How can a small protein grip a surface where greasy side chains lie among charged ones? This site on a bacterial protein-N(pi)-phosphohistidine--D-fructose phosphotransferase is mostly helical, and it mixes aliphatic groups, methionines and a tyrosine with several acids and a lysine. A binder has to cover the nonpolar parts without stranding the polar ones.

The target sequence: MKIVAVTACPTGIAHTYMAADVLTKTAHQLGIQIQVETQGAMGIENLLTPQDIARADIVLIASDIEVEQRGRFTGSKIHCVTIEEVLINPTAVIQRCQEL

The starting minibinder, 88 residues long: GMYDVKRVTYILDGVEVTLDLNKLETPNGKLVLVDARVATFYIEVNGKDFFVVIREDEDDPDTAIVQVIDFGDVRASRTLTARAEYNN

Predicted structure:
């Protein structure tokens, strides 16, 4: 299974980076491929390409705000969660992606 | 950029923390990521684990801005000022 994810948070940069880190580590522990783009005050990092999105089984939007360039995900299977949900229980977030 | 920063020093919960951005592990913590914009660490202070994000202070080259999240309470963060030392 392959997940592509976007993390975005309006309140400081730390939560955005922490969410990306815990998703990456948790997916790795579960044997799941993941690529995580971050969107924040520092700009967009690890921008997901059309090929990355097309190859993914699901798009995980982990954001407290509307993500930039959301139109890229039109037609994809999408799961939306808050940053808090990711930080509290990243395993449950990723397991839910596997069930959808 | 953060690639130019060698070390940051700040006070967290009464403890002086020194993080070396040129090393994967230091006595105070473990480096997770360094790029041009930020450096991130896992650290332990007084038996508590924190996620730390460090960036340059645009207004003061001798300081860095440190944002800290306690793994025990991820809903909040703190912003601290650190002394920054640069690579040659």
């Amino acid at each position: 299974m392959k997940i592509v994810a976007v993390t975005a948070c309006p309140t400081g940069i730390a939560h955005t980076y922490m969410a990306a880190d815990v998703l990456t580590k948790t997916a790795h522990q579960l044997g799941i491929q993941i690529q995580v783009e971050t969107q924040g005050a520092m700009g967009i990092e690890n921008l997901l390409t059309p090929q990355d999105i097309a190859r993914a089984d699901i798009v995980l939007i982990a954001s407290d705000i509307e993500v930039e360039q959301r139109g890229r995900f039109t037609g994809s299977k999408i799961h939306c969660v808050t940053i808090e949900e990711v930080l509290i229980n990243p395993t449950a977030v990723i397991q839910r992606c596997q069930e959808l | 950029g953060m690639y130019d920063v060698k070390r940051v020093t700040y006070i967290l919960d009464g403890v002086e923390v020194t993080l070396d951005l040129n090393k994967l592990e230091t006595p105070n913590g473990k480096l997770v990521l360094v790029d041009a914009r930020v450096a991130t660490f896992y650290i332990e202070v007084n038996g508590k684990d924190f996620f730390v994000v460090i960036r340059e202070d645009e207004d003061d080259p001798d300081t860095a801005i440190v944002q800290v999240i306690d793994f025990g309470d991820v809903r909040a963060s703190r912003t601290l000022t650190a002394r920054a030392e640069y690579n040659n």

Every structure and binding outcome here is computed, not measured. Each step makes one or more replacements in the binder and is compared with the baseline, the best design so far.

If we introduce Val32Leu + Tyr42Arg, should we expect the binder to improve? No, expect a steep decline. In the baseline, Tyr42 on strand 4 hydrogen-bonds to target Asp21 and Lys25, while Val32 on strand 3 only grazes them. The variant has no reliable modelled placement. Arginine might be repelled by the target lysine, but the two replacements cannot be judged separately.

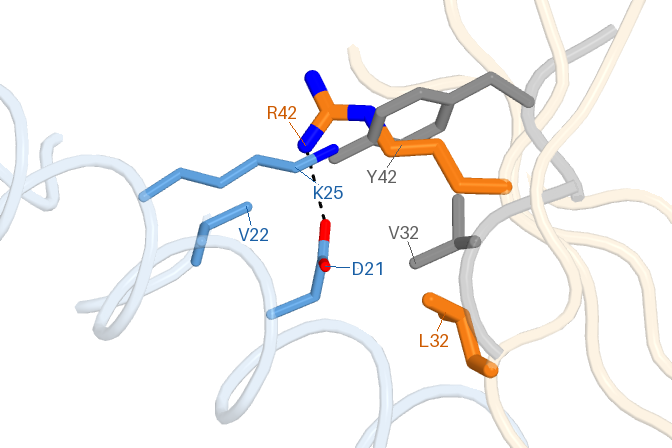
Tyr42Arg + Val32Leu near target Asp21, Val22 and Lys25, with old side chains gray, new ones orange and target residues blue. Each close-up shows one of several predicted models, with close polar atoms joined by dashes; the text goes by what most predictions agree on, which may be fewer bonds.

Briefly, what does Arg55Pro + Ala76Glu do to binding? It is predicted to impair it severely. Arg55 on strand 5 rests against target Ile13, and loop residue Ala76 brushes target His15. No convincing complex emerges for the variant. Proline lacks a backbone NH and could disrupt the strand, though the added acid may also contribute.

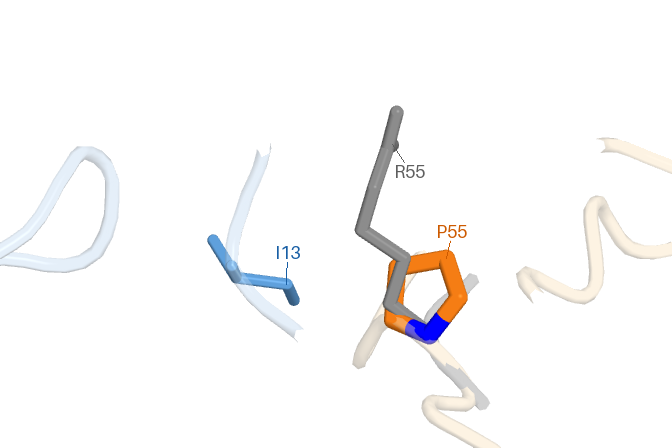
Arg55Pro beside target Ile13, with the variant overlaid on the baseline's pose.

Where does Tyr42Phe belong: stronger binder, weaker binder or no change? A much weaker binder, by prediction. Phenylalanine keeps the ring but lacks the hydroxyl that bonds to target Asp21 and Lys25, and the binder no longer settles into a dependable position. This suggests that the hydroxyl anchors the binder to the charged part of the helix.

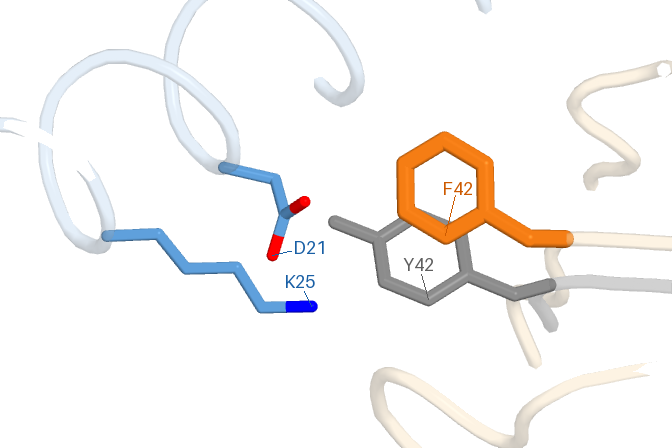
Tyr42Phe with target Asp21 and Lys25.

Does the Arg37Lys + Val38Thr variant bind less well than the baseline? Yes, far less well in the prediction. Loop residue Arg37 lies against target Met42 and Glu45, hydrogen-bonding to the backbone of the first and forming a salt bridge with the second. Val38 on strand 4 touches target Tyr17. Threonine may be too polar for that contact, but with two changes and no trustworthy pose, the cause stays open.

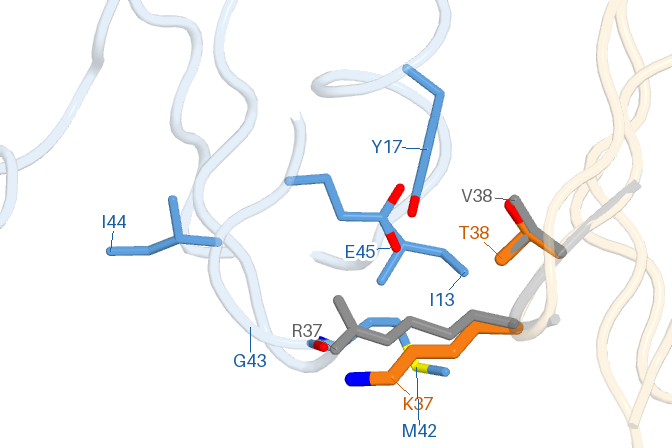
Arg37Lys + Val38Thr overlaid on the baseline's pose, near target Ile13, Tyr17, Met42 and Glu45.

Does binding get worse or better with Phe51Val? Much worse, the prediction says. From strand 5, Phe51 spans target Tyr17, Met18 and Asp21. Valine is also hydrophobic but probably too short to cover that stretch of helix, and the variant's placement becomes uncertain.

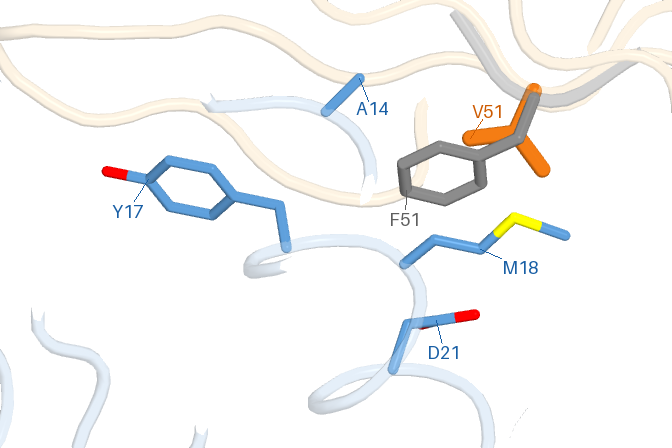
Phe51Val superimposed on the baseline's pose, with target Ala14, Tyr17, Met18 and Asp21.

Is Arg75Met beneficial, detrimental or neutral? Neutral, as modelled. Loop residue Arg75 forms a salt bridge with target Glu84. Methionine still touches that residue without pairing charges, and elsewhere binder Val53 loses contact with target Tyr17. The salt bridge appears dispensable, and the starting design remains the baseline.

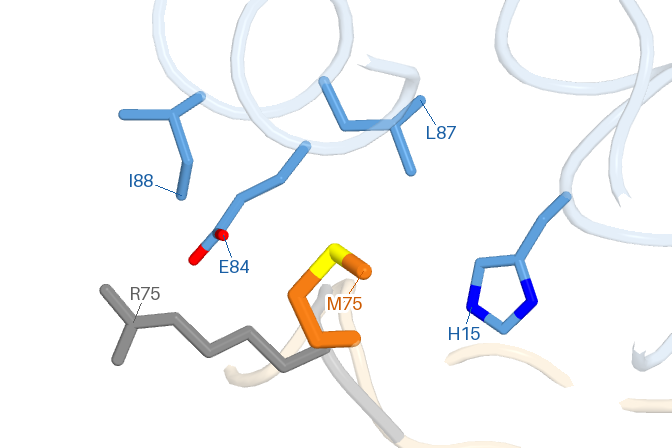
Arg75Met among target His15, Glu84, Leu87 and Ile88.

If we introduce Arg37Lys + Gln67Glu, should we expect the binder to improve? Yes, improvement is expected. Lys37 keeps the packing and backbone hydrogen bond with target Met42, although the salt bridge to target Glu45 goes. On strand 6, Glu67 retains glutamine's hydrogen bonds to the backbone of target Ile13 and Ala14 and adds contact with target Gly12. A carboxylate plausibly suits the free NH groups at the start of a helix, though neither replacement is tested alone. Both enter the baseline, and since lysine is tolerated here, suspicion for the earlier decline shifts toward Val38Thr.

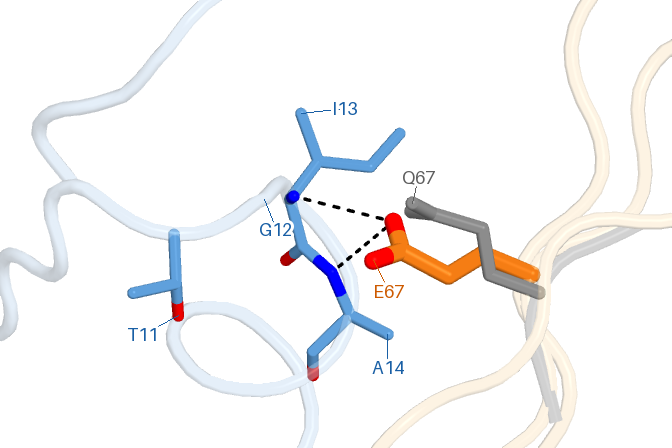
Gln67Glu beside target Thr11, Gly12, Ile13 and Ala14.

In short, how does Tyr42Gln + Arg75Tyr affect binding? It greatly impairs predicted binding. In this baseline, Tyr42 touches and hydrogen-bonds to target Asp21, and Arg75 meets target Glu84. The variant cannot be placed with confidence. Earlier steps make the loss of Tyr42 the likelier cause, although a ring at binder position 75 may carry its own cost.

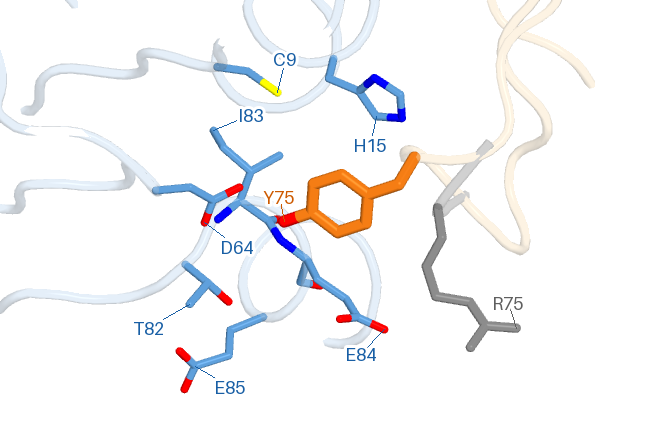
Arg75Tyr overlaid on the baseline's pose, with nearby target residues including His15, Glu84 and Glu85.

Which bin suits Asp49Gln: stronger binder, weaker binder or no change? No change is predicted. Neither side chain at this strand 5 position makes a lasting contact with the target, which probably explains why removing the charge matters little. The baseline keeps Asp49.

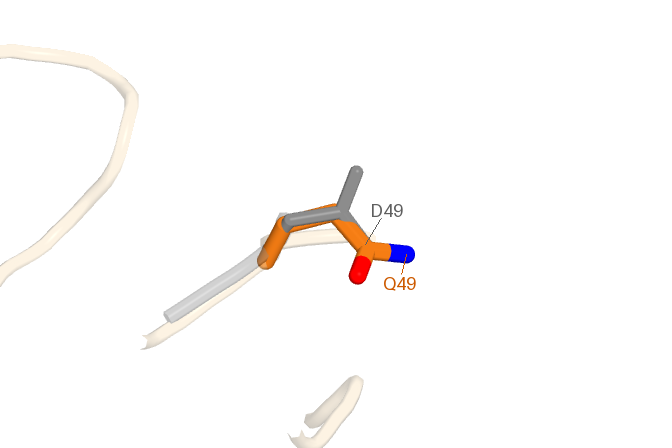
Asp49Gln, with no target residue near enough to draw.

Does the Val53Ala + Phe71Leu variant bind less well than the baseline? No, it is predicted to bind better. On strand 5, Ala53 keeps valine's contacts with target Ile13 and Ala14 but gives up target Tyr17. In the loop, Leu71 meets target Met18 as phenylalanine does. Meanwhile binder Val32 gains contact with target Asp21, and binder Phe51 with target Ala14. Smaller side chains may let the sheet sit more snugly on the helix. The credit belongs to the pair, and both are carried forward.

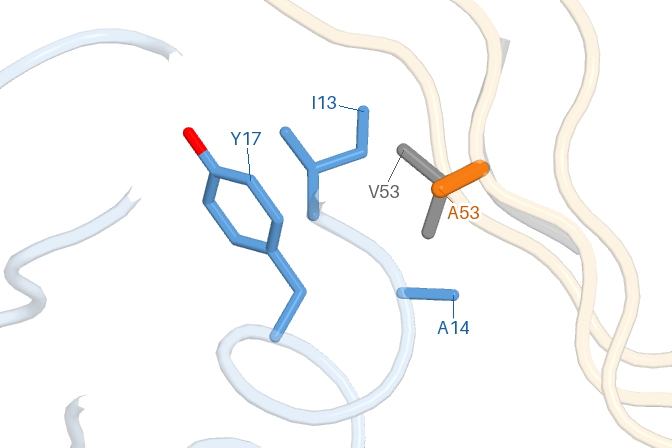
Val53Ala facing target Ile13, Ala14 and Tyr17.

Is binding likely to get worse or better with Tyr42Asp? Far worse, as computed. Aspartate forms a salt bridge with target Lys25 but loses tyrosine's hydrogen bond to target Asp21. Packing shifts too: binder Val32, Leu33 and Phe51 lose target Asp21, Tyr17 and Ala14 respectively, while binder Val38 gains target Ile13 and Phe51 gains target Asp21. A new charge pair apparently cannot substitute for a hydroxyl held out on a long, rigid ring.

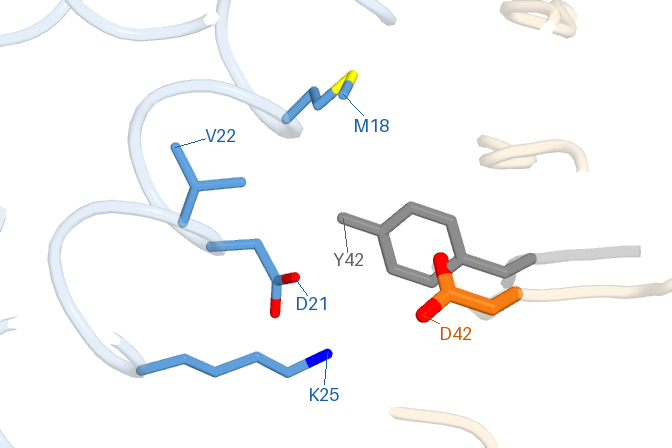
Tyr42Asp with target Met18, Asp21, Val22 and Lys25.

Which label fits Phe51Trp + Ala53Tyr: beneficial, detrimental or neutral? Strongly detrimental, by prediction. Phe51 covers target Ala14, Tyr17 and Met18, and its strand neighbour Ala53 covers target Ile13 and Ala14. Enlarging both leaves no credible bound arrangement, probably because they overcrowd the space between sheet and helix.

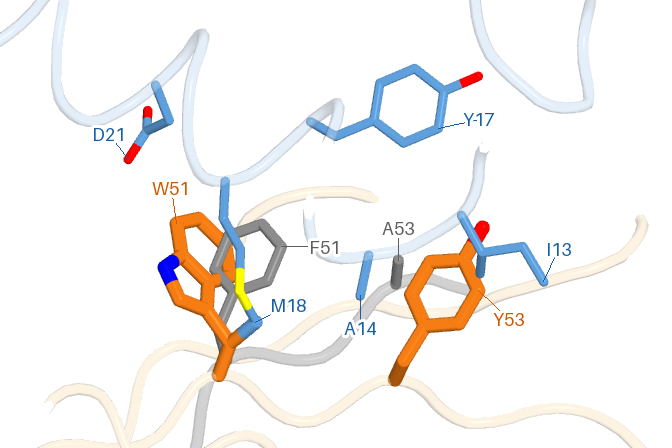
Phe51Trp + Ala53Tyr opposite target Ile13, Ala14, Tyr17, Met18 and Asp21.

Should we expect Lys37Leu + Ile69Lys to improve the binder? No, expect a large decline. Lys37 hydrogen-bonds to the backbone of target Met42, which a leucine side chain cannot do. Ile69 on strand 6 nestles against target Ala14, His15 and Met18, where lysine would bring charge into largely nonpolar surroundings. Either could explain why no reliable complex is found.

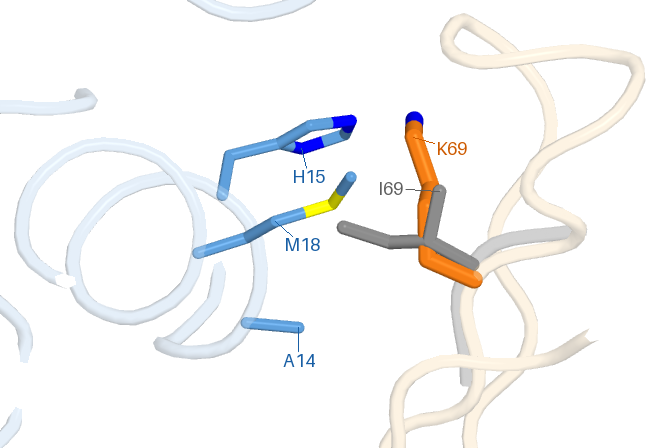
Ile69Lys superimposed on the baseline's pose, near target Ala14, His15 and Met18.

Briefly, what does Ala76Thr do to binding? It has no appreciable predicted effect. Threonine, like alanine, only skims target His15, so this loop position seems to have room for a little extra bulk. The baseline is unchanged.

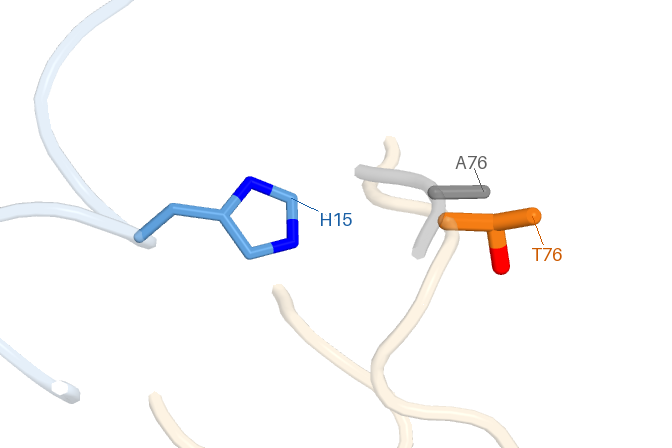
Ala76Thr next to target His15.

Does Lys37Arg + Ala53Ile give a stronger binder, a weaker binder or no change? A weaker binder is predicted. Arg37 regains the salt bridge to target Glu45, and Ile53 reaches target Tyr17. However, binder Leu33 and Thr40 lose that tyrosine, and binder Val32 loses target Asp21. Bulk at position 53 may prop the sheet away from the helix, although the arginine cannot be ruled out. Neither is kept.

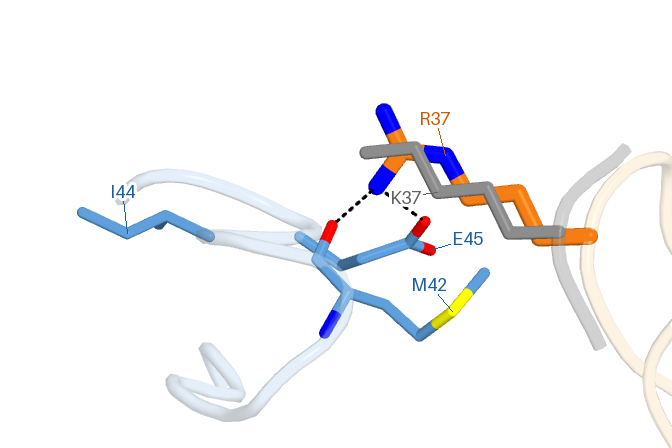
Lys37Arg with target Met42, Ile44 and Glu45.

Does the Asp35Asn variant bind less well than the baseline? No, its modelled binding is better. Asp35 on strand 3 holds a negative charge close to target Glu45. Asparagine is nearly the same size but neutral, and its amide donates a hydrogen bond to that glutamate. Exchanging repulsion for attraction probably explains the gain, and Asn35 joins the baseline.

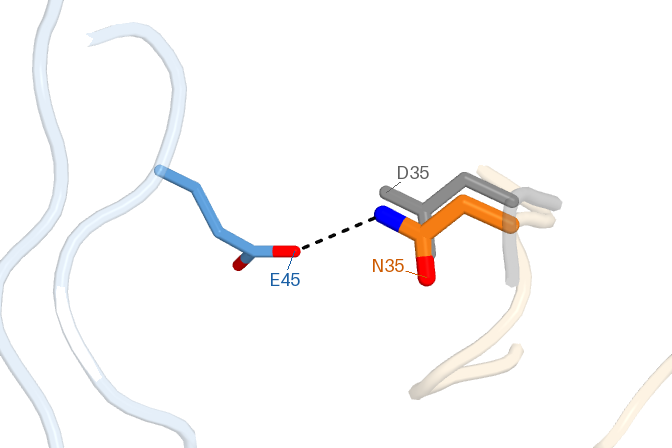
Asp35Asn beside target Glu45.

Does binding get worse or better with Asn28Phe + Phe41His? Much worse, according to the prediction. Neither loop position 28 nor strand 4 position 41 holds a persistent target contact before or after, so direct contacts do not explain this. Elsewhere, binder Leu33 and Thr40 lose target Tyr17 and binder Val32 loses target Asp21, while binder Val34 and Val38 gain target Tyr17 and Ile13 respectively. A change in the binder's own shape is possible, and the pair is not kept.

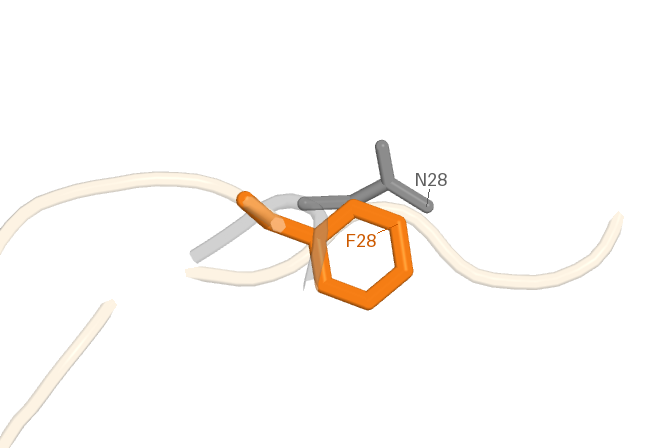
Asn28Phe, with no target residue within drawing range.

The best design overall carries Asp35Asn + Arg37Lys + Val53Ala + Gln67Glu + Phe71Leu and is predicted to bind far better than the start.

Its sequence: GMYDVKRVTYILDGVEVTLDLNKLETPNGKLVLVNAKVATFYIEVNGKDFFVAIREDEDDPDTAIVEVIDLGDVRASRTLTARAEYNN

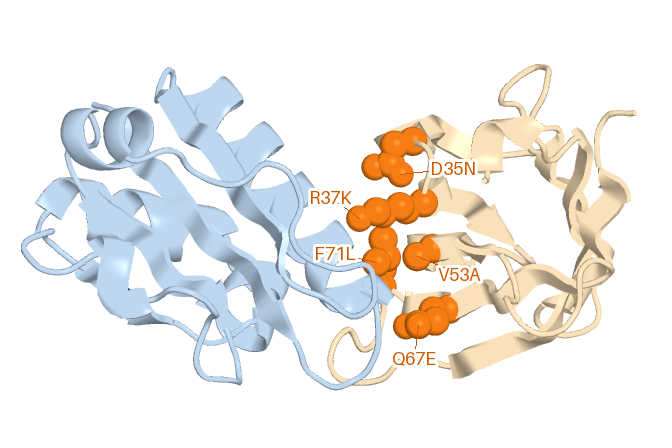
The whole final complex, with the target pale blue, the binder pale orange and side chains that differ from the start as orange spheres.

The predictions favor a closely fitted nonpolar face over target Ile13, Ala14, Tyr17 and Met18. On the binder, that means a phenyl ring at 51, an aliphatic side chain at 69, and small Ala53 together with Leu71. Binder Leu33, Val38 and Thr40 surround the target tyrosine, and Arg55 leans on target Ile13.

Around that face, they favor well-placed hydrogen bonds: binder Tyr42 to target Asp21, neutral Asn35 to target Glu45, Lys37 to the backbone of target Met42, and Glu67 to the backbone of target Ile13 and Ala14. Salt bridges appear less important, and binder positions 49, 75 and 76 each tolerate at least one alternative.

The predictions argue against replacing Tyr42, shrinking Phe51 or leaving an acid beside target Glu45. Paired replacements also caution against extra bulk at binder positions 51 and 53, charge at 69, proline within a strand, and assuming that residues away from the interface are free to change.